# Designing a minibinder for an HTH bat-type domain-containing protein

The target is an HTH bat-type domain-containing protein from the TACK group.

Target sequence: MPIQFNIAYALYRGRCLLADIFRESVISTKSSFNGDELVGRFIGVRIGADRTVEGCLRISFKRKEFLNSLMKILQKYKMANEFFYRSRGNVLLYLSHNACANCPVVYGTSGVVPKSILVTPFGLLFELVYRKREIPNDLFEVLISGRADDVMGYMLTPREQEVLYYAYFRGYYGQPHGISLDQLSEELNISKSTLSEILRNAERKIVTAYMRHDLPHLVLSKILHVMILRNQQKLSKGRIKITQ

Starting binder: NDIIDFLLDELIAIVFKNGLDTKPVKKIAREVAEMDDDDEEEVERIIEKAIELLRELREEVRRR

Modelled complex:
């Protein structure tokens, strides 16, 4: 009997200061508001001494003006910050600040596993994986849910991840091939047969996830579209049921 | 380059999850920020540094 997982995309009901900063950063540019102008994905979070929280986010921005606005507005809030800028609409942001009480990013969420956590101008958006447990309705508003057969995010072992990433970056999957299986096995210091087994297992998991149409960027775009429609509905004061 | 960003994010995740020193990852992040994307040799060198650090971090985690 296969174990079935569900995935939900849920908006945290509580306040997040960082999400408010993102919203302020976008609104202050007086551009149209779509929700994808400035988005942060948490890469890591840890708690330090005196409840100081360190976080690192991958920031996506549509135009540099949104990043510049974020940088300016962060100074108002006395958050220690360091940006590692790249010109392709993407940066790393290191933050350090005092933890908010009951922050679900820092303290976790009982009973569900966050696969990813996004900071958006609409709030904190959680990608939650669960089986039969209820998502805490007092903490989250579920926007979209369904079966989650994302084997790749959970089922790749650390070894499979290392081997697959290394093979990919060395050009194993390229045309022309950048590295042979023999060379790859030598570089990884494992037998050719062991390497082949690890790659096959990782590939099977990735292909399975793809065949089930579990592509994170497509799902994110769909979620942002839903959130934009909700914002427009609030402005129009009409009630529109969104069933995407 | 999506590959470098992916490697860097993985390094950061390991460092944060396991309470490791952020300085080595920040050094690579600065190199990535300053690299010339059109200099294929520089890009490959930085990728190799990232991969080597990833191996070192995973071994350190295993020893714990």
């Amino acid at each position: 009997m296969p174990i079935q997982f569900n995935i939900a995309y849920a908006l945290y009901r509580g306040r997040c200061l960082l999400a408010d900063i993102f919203r302020e950063s976008v609104i202050s540019t007086k551009s149209s508001f779509n929700g994808d102008e400035l988005v942060g994905r948490f890469i890591g979070v840890r708690i330090g001494a005196d409840r100081t929280v360190e976080g690192c986010l991958r920031i996506s921005f549509k135009r540099k003006e949104f990043l510049n606005s974020l940088m300016k507005i962060l100074q108002k809030y006395k958050m220690a910050n360091e940006f590692f800028y790249r010109s392709r609409g993407n940066v790393l942001l290191y933050l350090s600040h005092n933890a908010c009480a009951n922050c679900p990013v820092v303290y976790g969420t009982s009973g569900v596993v966050p696969k990813s956590i996004l900071v958006t101008p609409f709030g904190l958006l959680f990608e939650l994986v669960y089986r039969k447990r209820e998502i805490p309705n007092d903490l989250f508003e579920v926007l979209i849910s369904g079966r989650a057969d994302d084997v790749m995010g959970y089922m790749l072992t650390p070894r499979e991840q290392e081997v697959l990433y290394y093979a990919y970056f060395r050009g194993y999957y390229g045309q022309p091939h950048g590295i042979s299986l023999d060379q790859l096995s030598e570089e990884l210091n494992i037998s050719k047969s062991t390497l082949s087994e690890i790659l096959r297992n990782a590939e099977r998991k990735i292909v399975t996830a793809y065949m089930r149409h579990d592509l994170p960027h497509l799902v994110l775009s769909k979620i942002l579209h839903v959130m934009i429609l909700r914002n427009q509905q609030k402005l129009s004061k009409g009630r529109i049921k969104i069933t995407q | 380059n999506d590959i470098i960003d992916f490697l860097l994010d993985e390094l950061i995740a390991i460092v944060f999850k396991n309470g490791l020193d952020t300085k080595p990852v920040k050094k690579i992040a600065r190199e990535v920020a300053e690299m010339d994307d059109d200099d294929e040799e520089e890009v490959e060198r930085i990728i190799e540094k990232a991969i080597e650090l990833l191996r070192e971090l995973r071994e350190e985690v295993r020893r714990r």

Every structure and outcome here is a computed prediction, with no binding measurements behind it.

## Round 1: D9Y

Problem: How does tyrosine fare in place of aspartate on the binder's helix 1?

Solution: D9Y scores below the starting design, which stays. D9 forms salt bridges with the target's R41 and R58. Tyrosine adds packing and a hydrogen bond to R58, but cannot supply the charge these arginines probably favor. The binder's D5 also loses its salt bridge to R58.

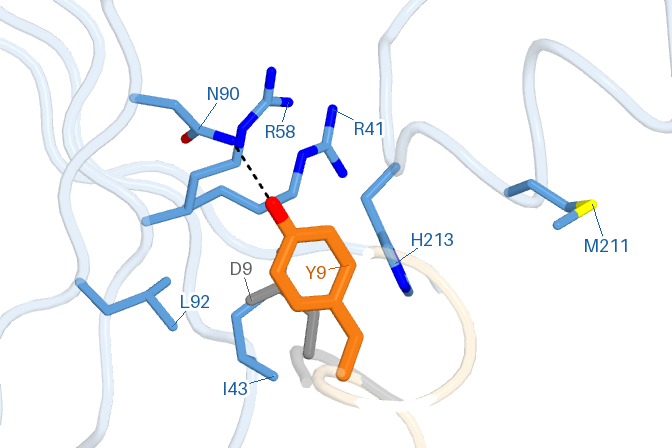
D9Y near target R41, I43 and R58, with the old side chain gray, the new one orange and target residues blue. Only one of the repeated predictions is pictured each time, with dashes for its possible hydrogen bonds; some don't hold up in repeat predictions, and the text doesn't count them.

## Round 2: E10G and A13K

Problem: What do glycine and lysine do on helix 1?

Solution: The pair scores level with the start and is dropped. Position 10 has no lasting target contact either way. K13 packs against the target's I43 more than alanine does, but brings positive charge near R41, so the effects may cancel.

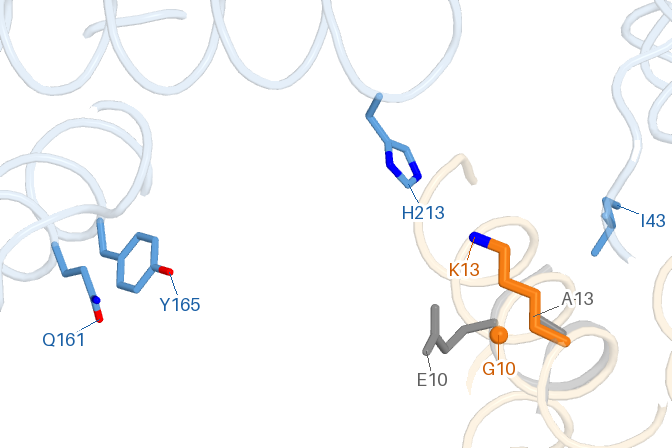
E10G and A13K with target I43, Q161, Y165 and H213.

## Round 3: L20Y

Problem: Does an aromatic ring in the binder's loop matter?

Solution: L20Y makes no real difference, so leucine stays. Both residues hydrogen-bond to the target's R46 through their backbone, which likely explains the tolerance.

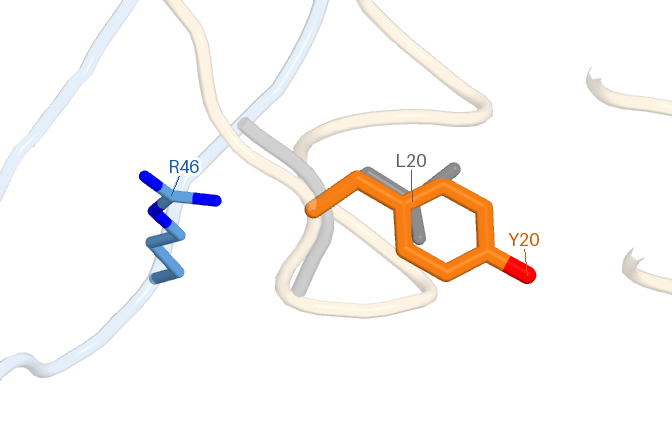
L20Y beside target R46.

## Round 4: K26I and I51M

Problem: What follows from isoleucine on helix 2 and methionine on helix 3?

Solution: The result roughly ties with the start, which is retained. K26 forms a salt bridge with the target's E82 and lies against F84 and Y94. Isoleucine keeps only the F84 contact, so the salt bridge seems dispensable here. Position 51 stays off the interface.

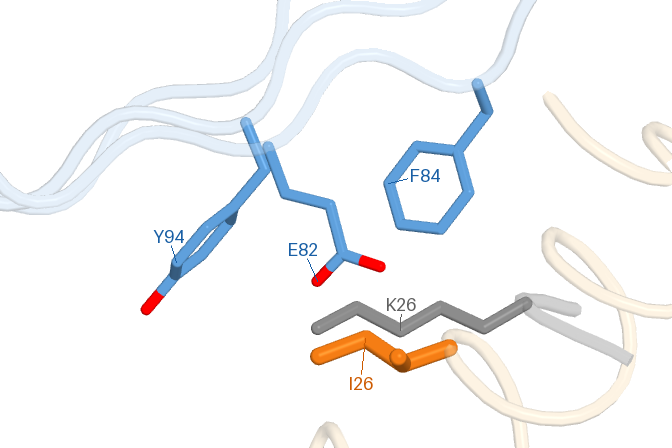
K26I with target E82, F84 and Y94.

## Round 5: I3F and D9Y

Problem: How do two aromatic residues on helix 1 compare?

Solution: They score below the start and are discarded. Position 3 makes no consistent target contact. Y9 hydrogen-bonds to the target's N90 but again gives up both salt bridges. The binder shifts, and its D5 loses salt bridges to the target's R58 and R86.

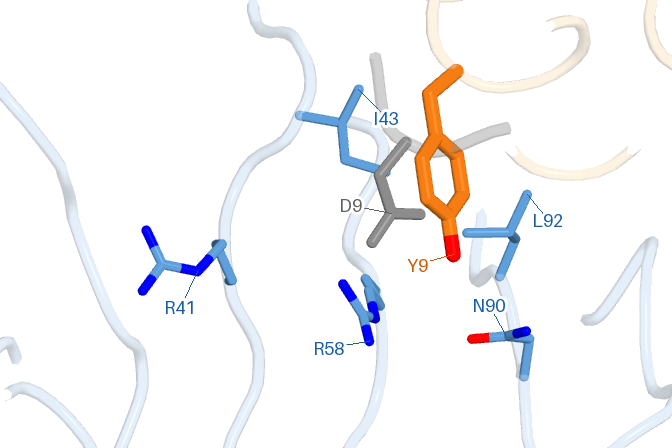
D9Y with target R41, I43, R58, N90 and L92.

## Round 6: D9E and L20Y

Problem: What about a longer acid at position 9, alongside the loop tyrosine?

Solution: This combination falls below the start and is set aside. E9 keeps both salt bridges, but the binder's D5 loses its salt bridge to the target's R58, and L8 leaves the target's L92. Since L20Y alone is neutral, D9E is the likelier cause. Both glutamate and tyrosine may be too large to share R58 with D5.

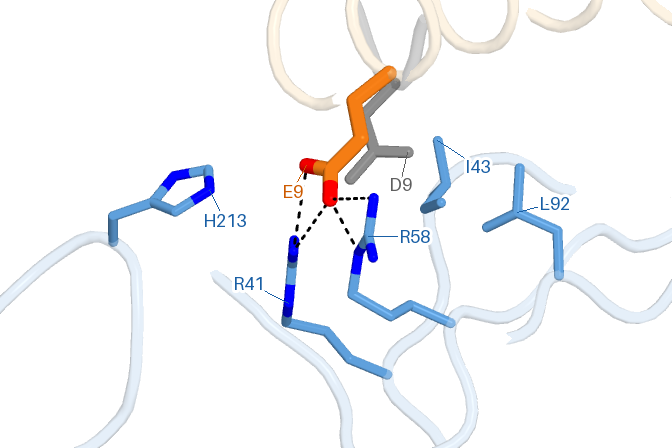
D9E with target R41, I43, R58, L92 and H213.

## Round 7: L20Y and K26E

Problem: What happens when the loop tyrosine accompanies a charge reversal on helix 2?

Solution: The design scores below the start, so neither change is kept. Y20 preserves the backbone bond. E26 loses the target's E82 and Y94 and only grazes F84. Unlike isoleucine, glutamate packs poorly here and may be repelled by E82.

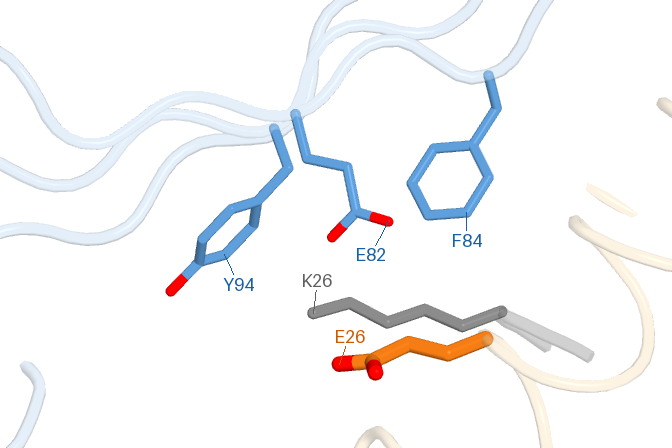
K26E with target E82, F84 and Y94.

## Round 8: L7W and R30F

Problem: How do new rings on helices 1 and 2 fare?

Solution: They leave the standing about unchanged and are not adopted. Position 7 has no stable target contact. F30 gives up arginine's salt bridge to the target's E82 but still rests on F84, which may be enough.

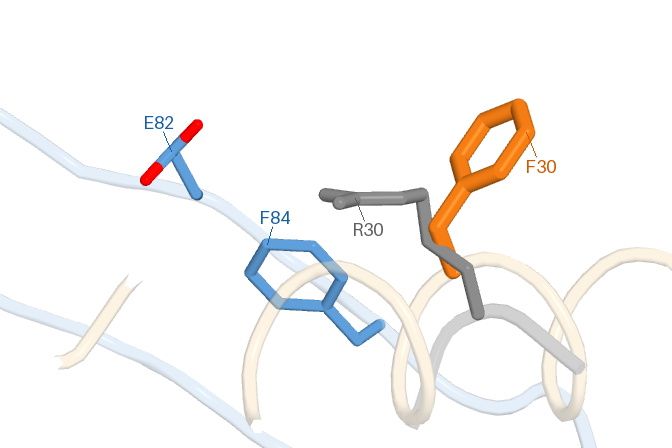
R30F beside target E82 and F84.

## Round 9: V32A

Problem: What does a smaller side chain do on helix 2?

Solution: V32A scores above the start and becomes the best design so far. Valine touches the target's R86, whereas alanine sits against Y85. The binder's L8 now packs on Y85 too, and D5 trades its R86 salt bridge for hydrogen bonds to the target's Y85 and S87. Although the binder's R30 loses F84, making room for Y85 appears to pay.

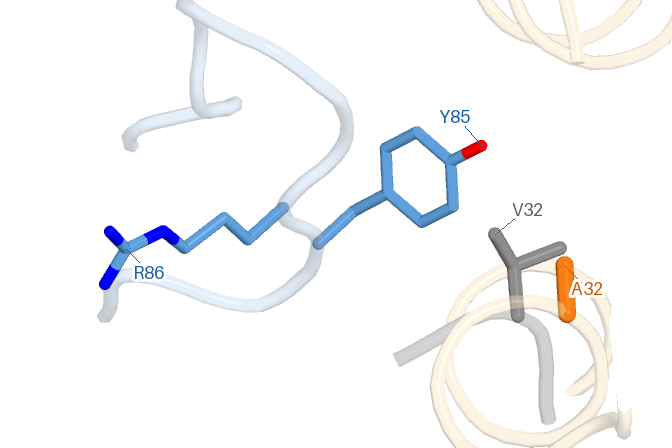
V32A beside target Y85 and R86.

## Round 10: F6W

Problem: With A32 in place, does a larger ring on helix 1 matter?

Solution: F6W scores on a par with the best design so far, and phenylalanine stays. Tryptophan keeps the contact with the target's Y165 and also reaches F169, without evident benefit.

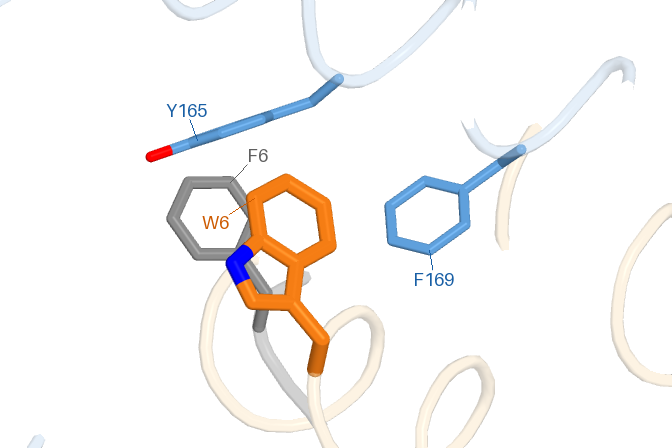
F6W with target Y165 and F169.

## Round 11: I3F and I12Y

Problem: How do aromatics fare in place of these helix 1 isoleucines?

Solution: The pair lands far below the best design so far and is dropped. Position 3 moves from the target's Y168 to F169. I12 nestles among the target's I43, C56, F84 and L92, while tyrosine retains only C56 and L92. The binder's D5 and L8 also lose Y85. Tyrosine may be too bulky, though its effect is not isolated.

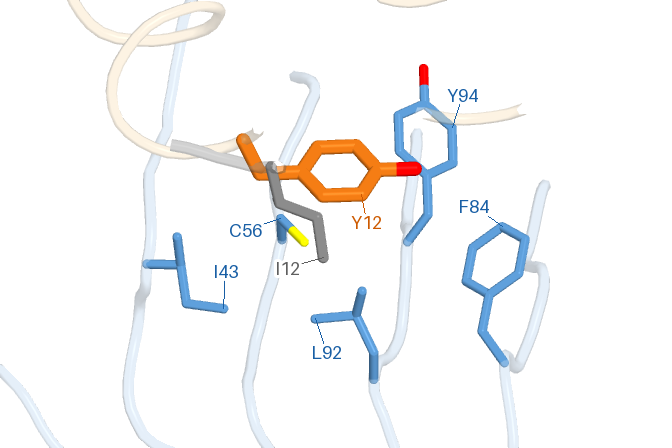
I12Y among target I43, C56, F84, L92 and Y94.

## Round 12: R30Y and A33S

Problem: What comes of two hydroxyl-bearing residues on helix 2?

Solution: Together they score above the best design so far, and both are carried forward. Y30 replaces the salt bridge to the target's E82 with a hydrogen bond and restores packing on F84. Where alanine only brushes the target's Y85, S33 hydrogen-bonds to the backbone of R86. The binder's I4 also gains Y85. Either change, or both, could be responsible.

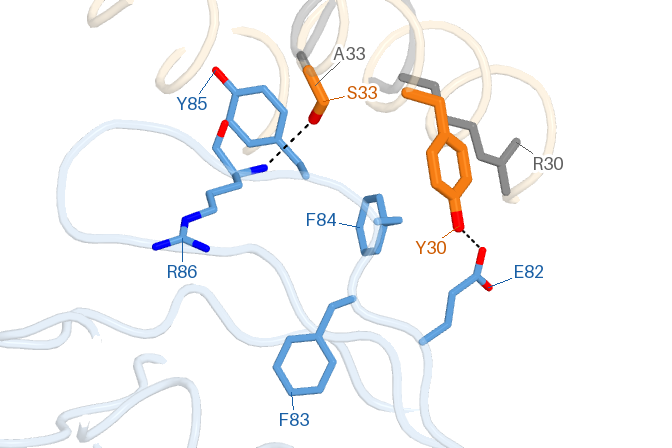
R30Y and A33S along target E82 through R86.

## Round 13: I12T and A29G

Problem: What happens with threonine on helix 1 and glycine on helix 2?

Solution: This version scores below the best design so far and is not kept. T12 gains a hydrogen bond to the target's Y94 but loses F84 and L92. G29 lacks the methyl group that rests on the target's F84 and Y85. Reduced nonpolar packing at either position could explain the decline.

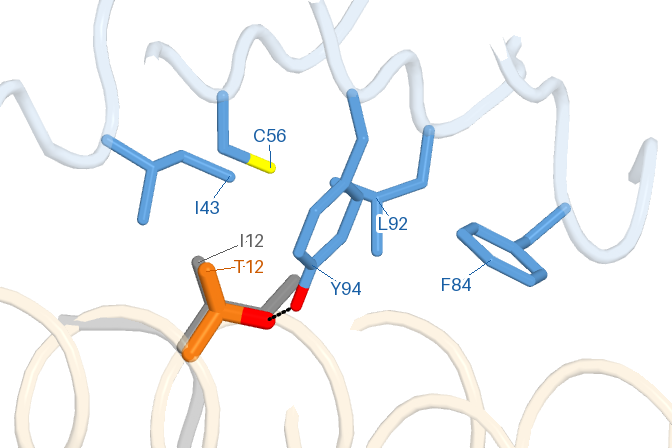
I12T among target I43, C56, F84, L92 and Y94.

## Round 14: F6W and T22L

Problem: How does tryptophan at position 6 combine with leucine on helix 2?

Solution: The pair about matches the best design so far, which remains. W6 moves from the target's Y165 to M211. L22 packs on the target's Y94, whereas threonine just skims R46. Neither new contact brings a visible gain.

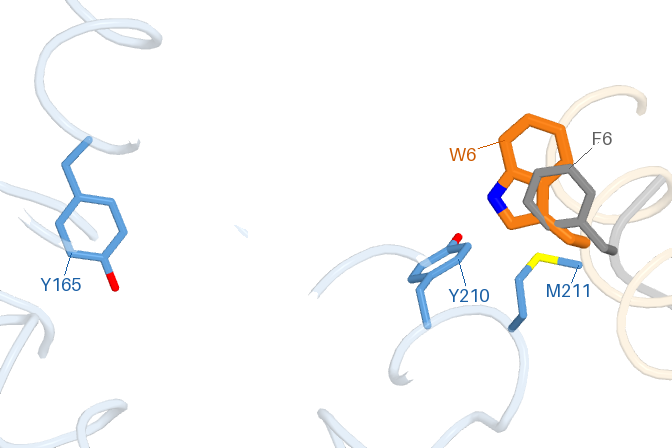
F6W with target Y165, Y210 and M211.

## Round 15: F16Y and Y30S

Problem: What follows from adding a hydroxyl at position 16 and removing the ring at 30?

Solution: The design scores far below the best design so far, and both changes are dropped. F16 lies across the target's G44 to R46, E54 to C56, and Y94; tyrosine keeps all but Y94. S30 loses the hydrogen bond to the target's E82 and most contact with F84. The binder's K26 also loses packing on E82 and Y94. A poorly accommodated hydroxyl, the missing ring, or both may be to blame.

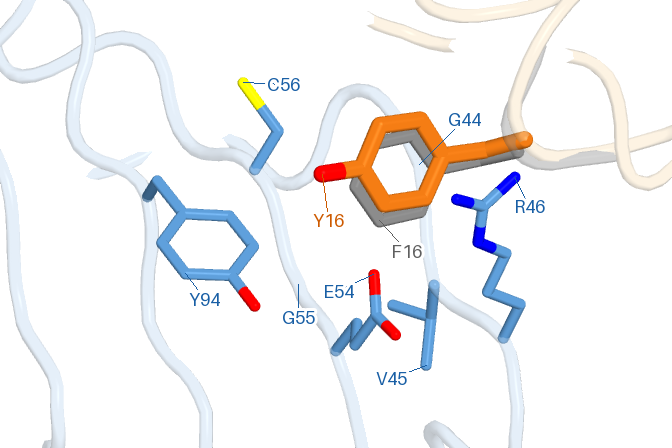
F16Y against target G44 to R46, E54 to C56, and Y94.

## The final design: V32A, R30Y and A33S

The best design overall comes from round 12. It scores far above the start, with a confidently predicted interface.

Final binder: NDIIDFLLDELIAIVFKNGLDTKPVKKIAYEASEMDDDDEEEVERIIEKAIELLRELREEVRRR

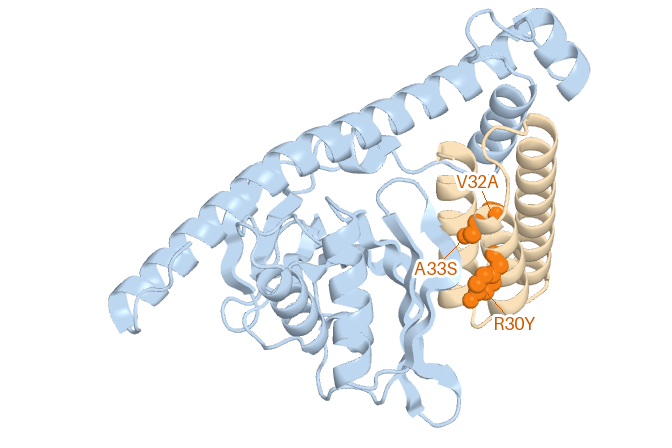
The final complex, with the target pale blue, the binder pale orange and the changed side chains as orange spheres.

## What this target wants

On the binder's helix 1, the predictions favor short acids at positions 5 and 9, facing the target's R58 and, for D9, R41. They favor nonpolar L8, I12 and F16 against the target's strands, while the binder's V15 and L20 hold the target's R46 through backbone hydrogen bonds.

On helix 2, they favor alanines at 29 and 32 beside the target's Y85, and Y30 paired with S33, combining packing on the target's F84 with hydrogen bonds to E82 and the R86 backbone. Position 26 appears to accept lysine or isoleucine.

The predictions argue against larger residues at binder position 9 and an acid at 26. Tyrosine or threonine at 12, tyrosine at 16, glycine at 29 and serine at 30 also look risky, though each appears only alongside another change. Extra bulk at 6 or 20 brings no predicted gain.